Mutating a minibinder against the beta sliding clamp

The target was the beta sliding clamp from Acidiferrobacter.

Target sequence: MTNEEDNGTHMRINVARDDLLKALSVVGSVVERRQTKPILTHVLVTAGDGEIVLTGTDLELEVVARCPAEVQEPGKVTVPGRKFLDIVRTLPGESLLRCQIEGGRFRVAMGKSRFQLATLPVEDFPNLMDIQWDTTLSVPRADLRRAIEKTQFCMAQQDVRYYLNGVMLEMSGQALRAVAADGHRLALCAVEMGSGVSGERQVIVPRKAVAEMARFLGDGGVPIELGLSANHIRVTQDNWVFVSKLVDGRFPDYHRVIPQTVKHEVVLPRAAILEMLGRVGVVSTEKFRGIRLRFQGNILAASATNTDRDEAWEELELTGPVPELEIGFNVTYLVEAIGALEEEEFLFGWNDSNGGVRLKAEKSGDDQVYVVMPVRL

Starting binder sequence: MDKEKFESLKAMLEYFKKNEDKLSDGEKDYFAFVFFFALFKLDPDDEEERELYEEIDEALEERDRR

The predicted pose of the binder on its target:
Amino acid sequence: MTNEEDNGTHMRINVARDDLLKALSVVGSVVERRQTKPILTHVLVTAGDGEIVLTGTDLELEVVARCPAEVQEPGKVTVPGRKFLDIVRTLPGESLLRCQIEGGRFRVAMGKSRFQLATLPVEDFPNLMDIQWDTTLSVPRADLRRAIEKTQFCMAQQDVRYYLNGVMLEMSGQALRAVAADGHRLALCAVEMGSGVSGERQVIVPRKAVAEMARFLGDGGVPIELGLSANHIRVTQDNWVFVSKLVDGRFPDYHRVIPQTVKHEVVLPRAAILEMLGRVGVVSTEKFRGIRLRFQGNILAASATNTDRDEAWEELELTGPVPELEIGFNVTYLVEAIGALEEEEFLFGWNDSNGGVRLKAEKSGDDQVYVVMPVRL
Amino acid sequence: MDKEKFESLKAMLEYFKKNEDKLSDGEKDYFAFVFFFALFKLDPDDEEERELYEEIDEALEERDRR
Repeated sequence: MTNEEDNGTHMRINVARDDLLKALSVVGSVVERRQTKPILTHVLVTAGDGEIVLTGTDLELEVVARCPAEVQEPGKVTVPGRKFLDIVRTLPGESLLRCQIEGGRFRVAMGKSRFQLATLPVEDFPNLMDIQWDTTLSVPRADLRRAIEKTQFCMAQQDVRYYLNGVMLEMSGQALRAVAADGHRLALCAVEMGSGVSGERQVIVPRKAVAEMARFLGDGGVPIELGLSANHIRVTQDNWVFVSKLVDGRFPDYHRVIPQTVKHEVVLPRAAILEMLGRVGVVSTEKFRGIRLRFQGNILAASATNTDRDEAWEELELTGPVPELEIGFNVTYLVEAIGALEEEEFLFGWNDSNGGVRLKAEKSGDDQVYVVMPVRL
Repeated sequence: MDKEKFESLKAMLEYFKKNEDKLSDGEKDYFAFVFFFALFKLDPDDEEERELYEEIDEALEERDRR
């Protein structure tokens, strides 16, 4: 064969539509339609060794996905990521796509359909620095996804300085604990790792990276590999790799704000409580979302009003007498925490009406814990 | 951290330390939560803020021993 490589780059591949769509969907989530740098709207396509490797980045995150392909001519090209993904979505399942570089353009053919996409210089595509991974851990993928899903709703959303815009992952022994907090509430979810760590390690995964992990971690039984360096986290799952910068800094000791013991604790029926909060909460104001709870005798009462003087009130009969408590909350925070618990019953714990409540699973105990601070009504 | 908030936080810590034995368990929990979130906002590279960080951290550790 000729050494045509010396005269320029060519690429020619055949790839199954369904394989390509899977890889593009993973990578495409990082690539936005508009960027300050045009190259960041592109996906790098690298063909060789019987596969193509797709790379997307926004400079903070990098996602790499591999799929099998017949590689007739190896090479590299960048293509508009969202446009390529949208095109592939329109094509029939089980289609075979023929892709090649021709005249500095990326051409895609399937049957009678033809597409031609602009490219940008491959040398302009960002390359993350070589990262030295000092720790490698094995975690069941469903467990990591669960830890993130049960905590991420407690991250701060708007005012992110110093550690609030992310989920903290704490690894100690064989435990991985996800923690998120926003000044009004805290969530903790613990899972077991397939491997252990000596000592303790804490990292803070930024909000965008948390969202991508939550979206793309699968349910499969195969453990994922979690890699850590001084400033980056890596997740390796099946045919894709995700790398993110970590939030710089140290997370304060959350153990100090989760009450180790509570003076009062009651068992509550999850579904009935969620239904009551949902009904009464309809009248709460959009901004404050206040709801009043009162325990008295064997009754839990919930009530709410709004600025239009609409009122809602409901009682739930409990199985026995409970300690007296009257306390206000943001109903959204209660619903999110209680909704994240999965058992039929949960523990509602407090010391007095001035502090927050500790919500946790009845049977699994400390593996999933929420603290919600009161509001004044 | 802006100066008004910094001085307010210092005043809260002094109040907490002076009155801790008079506070209810819920009030102590409330202060611990407030101080926990204040630690996120203190700049470790600013000498005054680092000093306050350490004072808060110490006060919370003493609470944990009780």

Every structure and every change in binding described here was predicted by computation, not measured.

The first round combined Glu27Gln, in the binder's second helix, with Asp57Glu and Arg63Ile in its third. Glu27 had rested against target Asn354, while Asp57 formed a salt bridge with target Arg256 and Arg63 hydrogen-bonded to that arginine's backbone. The prediction for the three mutations was severely impaired binding. The variant could not be placed reliably on the clamp, and the starting design remained the template, the best sequence so far and the basis for the next round. Disturbing two partners of Arg256 at once may have been costly, but no single mutation could be blamed.

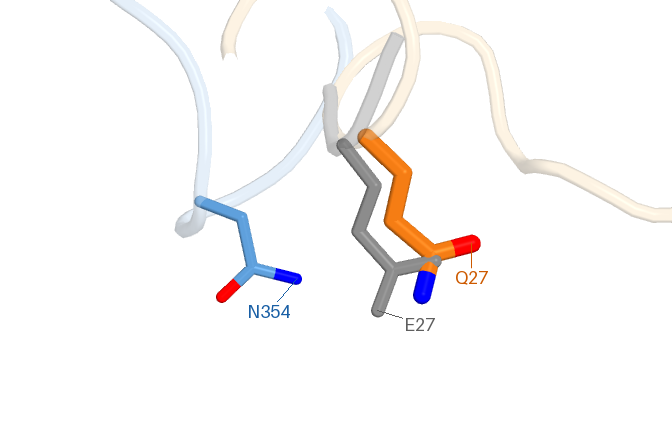
Glu27Gln beside target Asn354, with the old side chain in gray, the new one in orange and the target in blue. Each close-up shows one of several predicted models, with close polar atoms joined by dashes; the text goes by what most predictions agree on, which may be fewer bonds.

Round two tried Ala32Asp in the second helix, where the alanine only grazed target Arg256 and Val257. With this mutation included, the binder was expected to fall far short of the template, and the change was dropped. No dependable bound structure emerged. Although a nearby arginine might seem to invite an acid, the larger, charged side chain may have been forced against the nonpolar valine. Aspartate also favors a helix much less than alanine does.

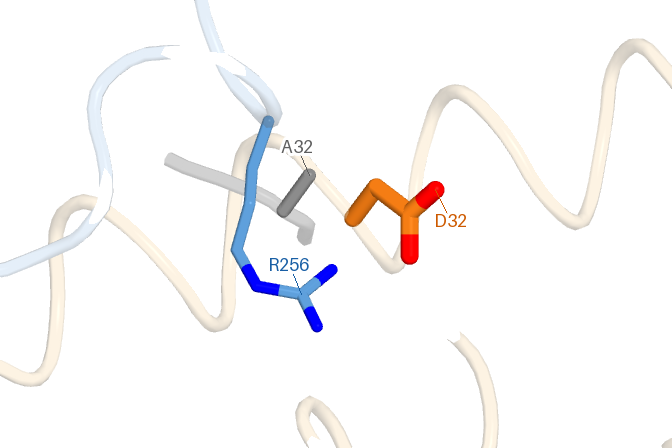
Ala32Asp with target Arg256.

Round three introduced Glu27Ser, shortening the side chain that lay against target Asn354. The variant was predicted to keep roughly the affinity of the template, which was retained. Ser27 formed a hydrogen bond to Asn354, as did binder Ser24. These bonds probably brought little net benefit because exposed polar groups must give up similar bonds to water in order to make them.

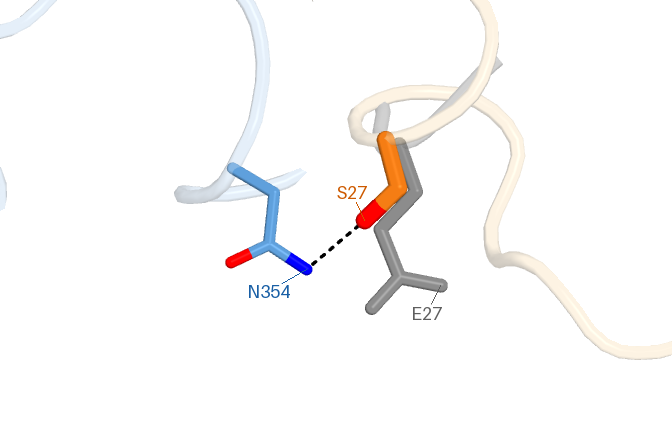
Glu27Ser with target Asn354.

Round four brought together Asp29Gln and Phe40Tyr in the second helix and Asp64Asn in the third. Asp29 had hydrogen-bonded to target Asn351, Phe40 had nestled among target Tyr163, Leu164, Phe251 and Pro252, and Asp64 had formed a salt bridge with target Arg256. With these changes made, the template was still predicted to be the better binder and was kept. The variant's position on the target was uncertain. A tyrosine hydroxyl could have been unwelcome in the largely nonpolar surroundings of position 40, but this round did not separate the three effects.

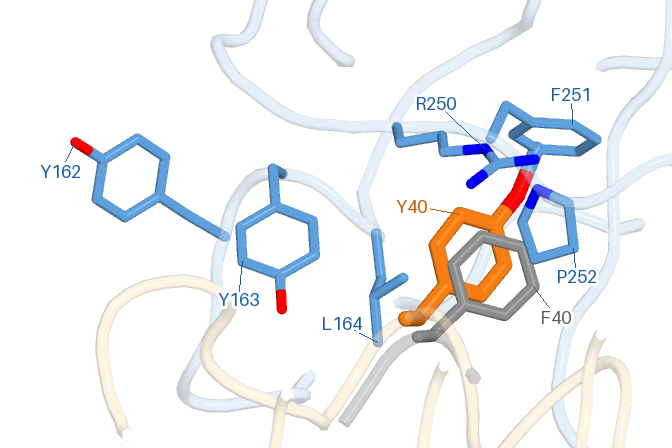
Phe40Tyr among target Tyr162, Tyr163, Leu164, Arg250, Phe251 and Pro252.

Round five tested Asp64Asn alone, replacing the acid paired with target Arg256 by a neutral amide of similar size. Modelling indicated improved binding, and the variant became the template. Asn64 still lay against Arg256, without the salt bridge. Binder Asp57 and Glu61 had also paired with that arginine in the starting design, so a further acid may have added more repulsion and desolvation cost than attraction. The result also suggested that the loss in round four involved one or both of the other mutations.

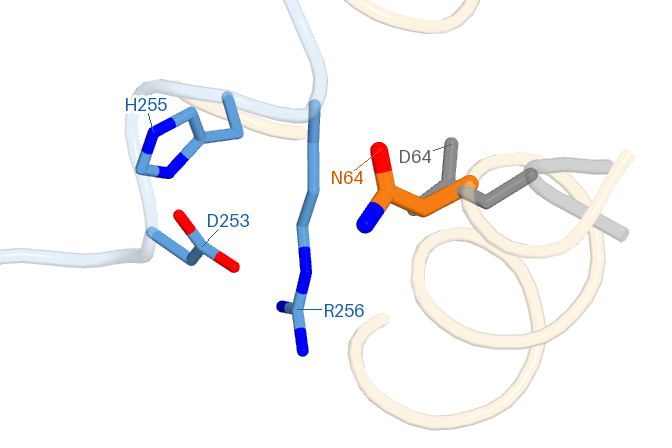
Asp64Asn with target Asp253, His255 and Arg256.

Round six made Gly26Leu near the start of the second helix, where the glycine backbone hydrogen-bonded to target Asp352. Carrying this leucine, the binder was predicted to underperform the template by a wide margin, and it was set aside. It had no well-defined binding position. Glycine probably allowed the helix to approach the target loop around Asn351 and Asn354 more closely than a bulky side chain could.

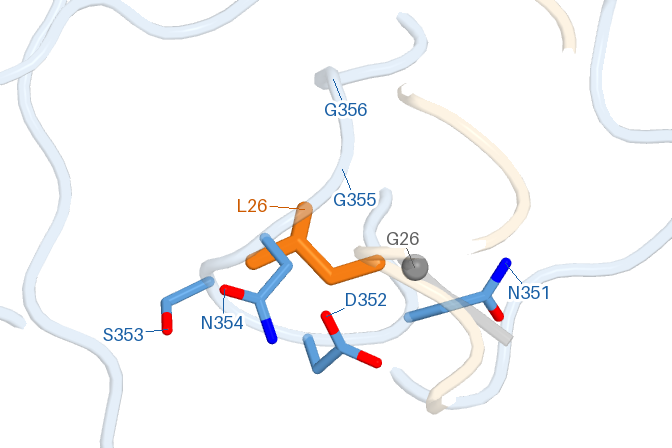
Gly26Leu, with the variant laid onto the earlier design's pose, beside target residues Asn351 through Gly356.

Round seven changed the neighboring residue with Asp25His. In the template, Asp25 touched target Asn351 and Lys263 and formed a salt bridge with the lysine. The variant was predicted to lose affinity and was not carried forward. His25 kept the contact with Asn351 but no longer engaged Lys263. A mostly uncharged histidine presumably could not replace the attraction between acid and lysine.

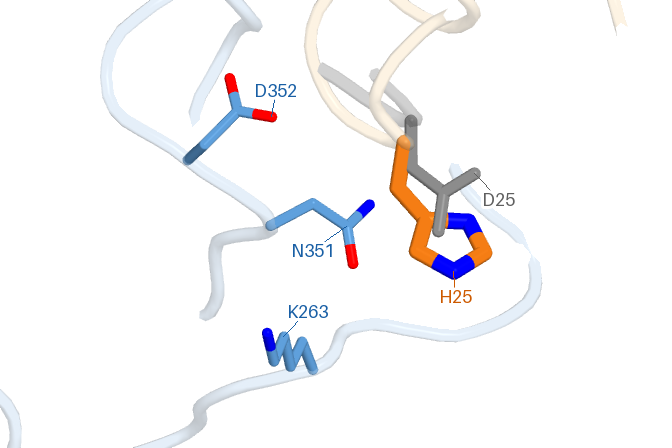
Asp25His with target Lys263, Asn351 and Asp352.

Round eight combined Ser24Asn, Lys41Glu and Glu61Asp. Ser24, in the loop before the second helix, had hydrogen-bonded to target Asp352. Lys41, at the far end of that helix, had leaned on target Arg161, and Glu61 in the third helix had formed a salt bridge with target Arg256. Against this variant, the template was computed to be much the better binder and stayed in place. No trustworthy arrangement of the complex was found, so contacts could not show whether the charge reversal or either subtler change was responsible.

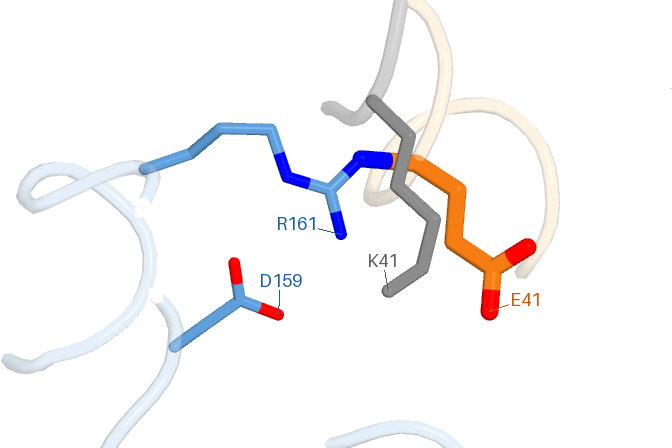
Lys41Glu with target Asp159 and Arg161.

Round nine tried Glu27Gln by itself, removing the charge from the side chain next to target Asn354. The calculation gave essentially unaltered binding, and the template kept its glutamate. Gln27 made the same contact. Together with the serine result, this suggested that neither charge nor length mattered much here, and that the loss in round one involved the changes in the third helix.

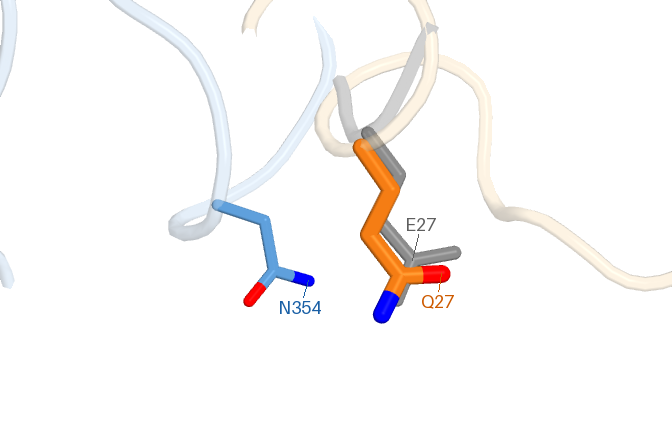
Glu27Gln with target Asn354.

Round ten placed Glu27Thr, Phe33Met and Phe40Asp along the second helix. Glu27 had touched target Asn354, and Phe33 had lain against target Gly183, His184, Arg185, Val257, Val371 and Met373. Phe40 had occupied the patch around target Leu164 and Phe251. With all three mutations included, the binder was expected to bind far more weakly than the template, and they were discarded. The variant found no convincing seat on the clamp. Removing two aromatic rings and putting a charge on a nonpolar patch was a plausible cause, although the individual costs were unknown.

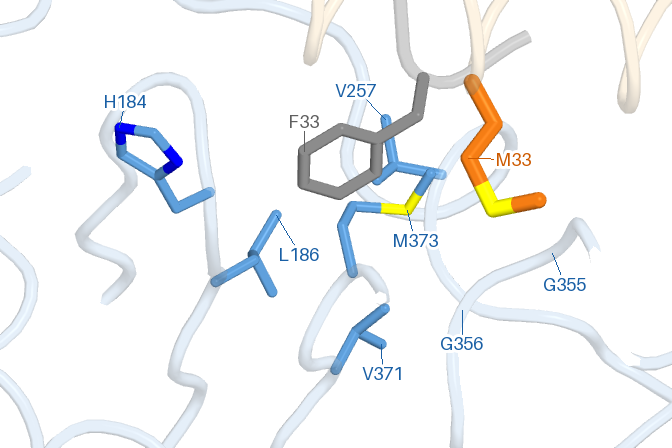
Phe33Met among target His184, Leu186, Val257, Gly355, Gly356, Val371 and Met373.

Round eleven made Phe33Trp, enlarging the ring that sat between target His184, Val257, Met373 and their neighbors. The variant was predicted to gain affinity and became the template, with Asn64 retained. Trp33 kept the phenylalanine's contacts, reached target Leu186 and hydrogen-bonded to the backbone of target Gly183. Binder Tyr30 lost touch with target Met373, and binder Phe37 with target Asp182. The indole probably outweighed those losses by filling the pocket more fully while offering its NH to a backbone carbonyl.

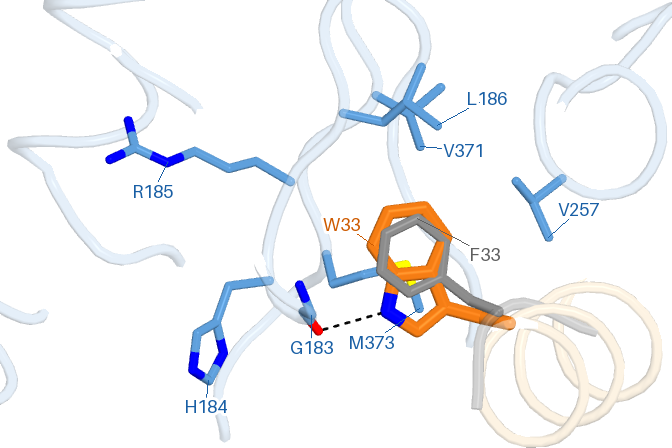
Phe33Trp among target Gly183, His184, Arg185, Leu186, Val257, Val371 and Met373.

Round twelve combined Asp29Gln, Asp57Gln and Arg63Ile. Asp29 had hydrogen-bonded to target Asn351, Asp57 had paired with the charge of target Arg256, and Arg63 had bonded to its backbone. Once these mutations were made, the template was outperformed in predicted binding, and the variant replaced it. The binder shifted on the clamp. Gln29 now hydrogen-bonded to the Arg256 backbone and touched target Pro259, Ile63 lay against Arg256, and Gln57 only brushed target Arg250. Binder Lys28 and Ala32 also settled against Arg256, despite the lysine's like charge, while binder Ser24, Asp25 and Gly26 lost their contacts with target Asn351 and Asp352.

The gain may have come from this closer packing around Arg256, but it belonged to the three mutations as a set. Both Asp29Gln and Arg63Ile had earlier appeared in unfavorable combinations, with different partners and on a different template.

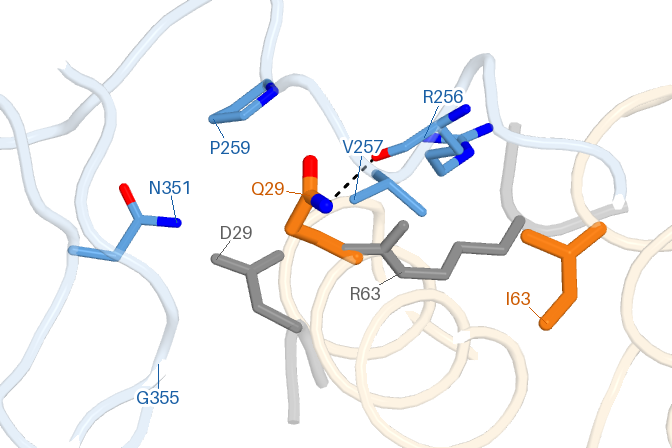
Asp29Gln and Arg63Ile with target Arg256, Val257, Pro259, Asn351 and Gly355.

Round thirteen tried Leu39Glu in the second helix, where the leucine rested on target Pro252. The model returned greatly impaired binding, and the template was kept. Glu39 made no stable contact with the target, and the binder shifted again. Ser24, Asp25 and Gly26 regained the contacts lost in the previous round, while Lys28 lost its contact with target Arg256 and Gln29 its hydrogen bond there. The nonpolar contact between leucine and proline had probably helped to hold the helix in place, a task poorly suited to a carboxylate.

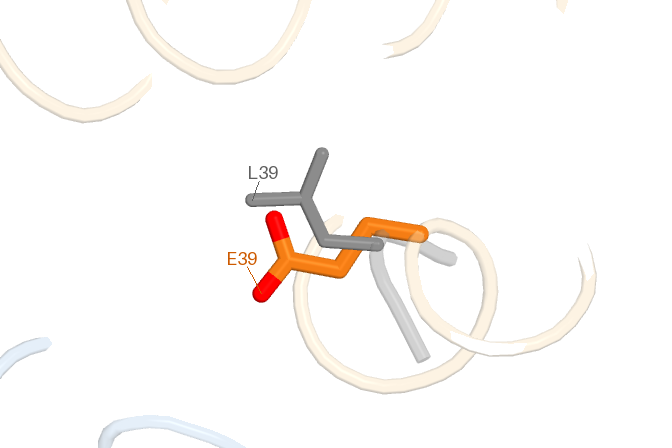
Leu39Glu, with the old binder laid onto the new pose and no target residue near enough to be drawn.

The best design was therefore that of round twelve, which carried Asp29Gln, Phe33Trp, Asp57Gln, Arg63Ile and Asp64Asn and was predicted to bind far better than the starting design.

Final binder sequence: MDKEKFESLKAMLEYFKKNEDKLSDGEKQYFAWVFFFALFKLDPDDEEERELYEEIQEALEEINRR

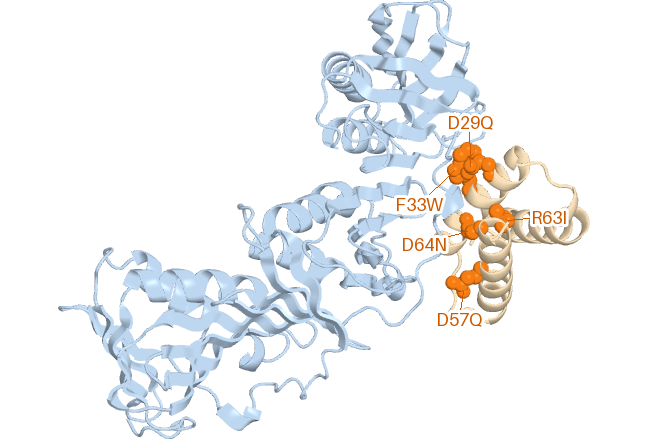
The whole final complex, with the target in pale blue, the binder in pale orange and the side chains that differ from the start as orange spheres.

Overall, the predictions favored a helix presenting large nonpolar side chains to the clamp at binder positions 33, 36, 37, 39 and 40. In the final, shifted complex, Trp33 lay against target Pro259, Gly355, Gly356 and Met373, and its hydrogen bond went to the backbone of target Val257 instead of Gly183. Phe37 covered target Gly183, His184 and Arg185, Phe36 met target Leu186, Pro252 and Tyr254, Phe40 met target Leu164 and Phe251, and Leu39 rested on target Pro252. Positions 36 and 37 were never varied, so the case for them rested on contacts alone.

Around target Arg256, the predictions favored neutral side chains that could pack or bond to its backbone, namely amides at binder positions 29 and 64 and isoleucine at 63, though only Asn64 was tested alone. Acids still had a place: aspartate was preferred to histidine at position 25, and binder Glu61 ended up paired with target Arg250. Position 27 tolerated serine or glutamine. The changes to avoid, by these predictions, were bulk at Gly26, an acid at Ala32 or Leu39 and, less certainly, loss of the aromatic rings at positions 33 and 40.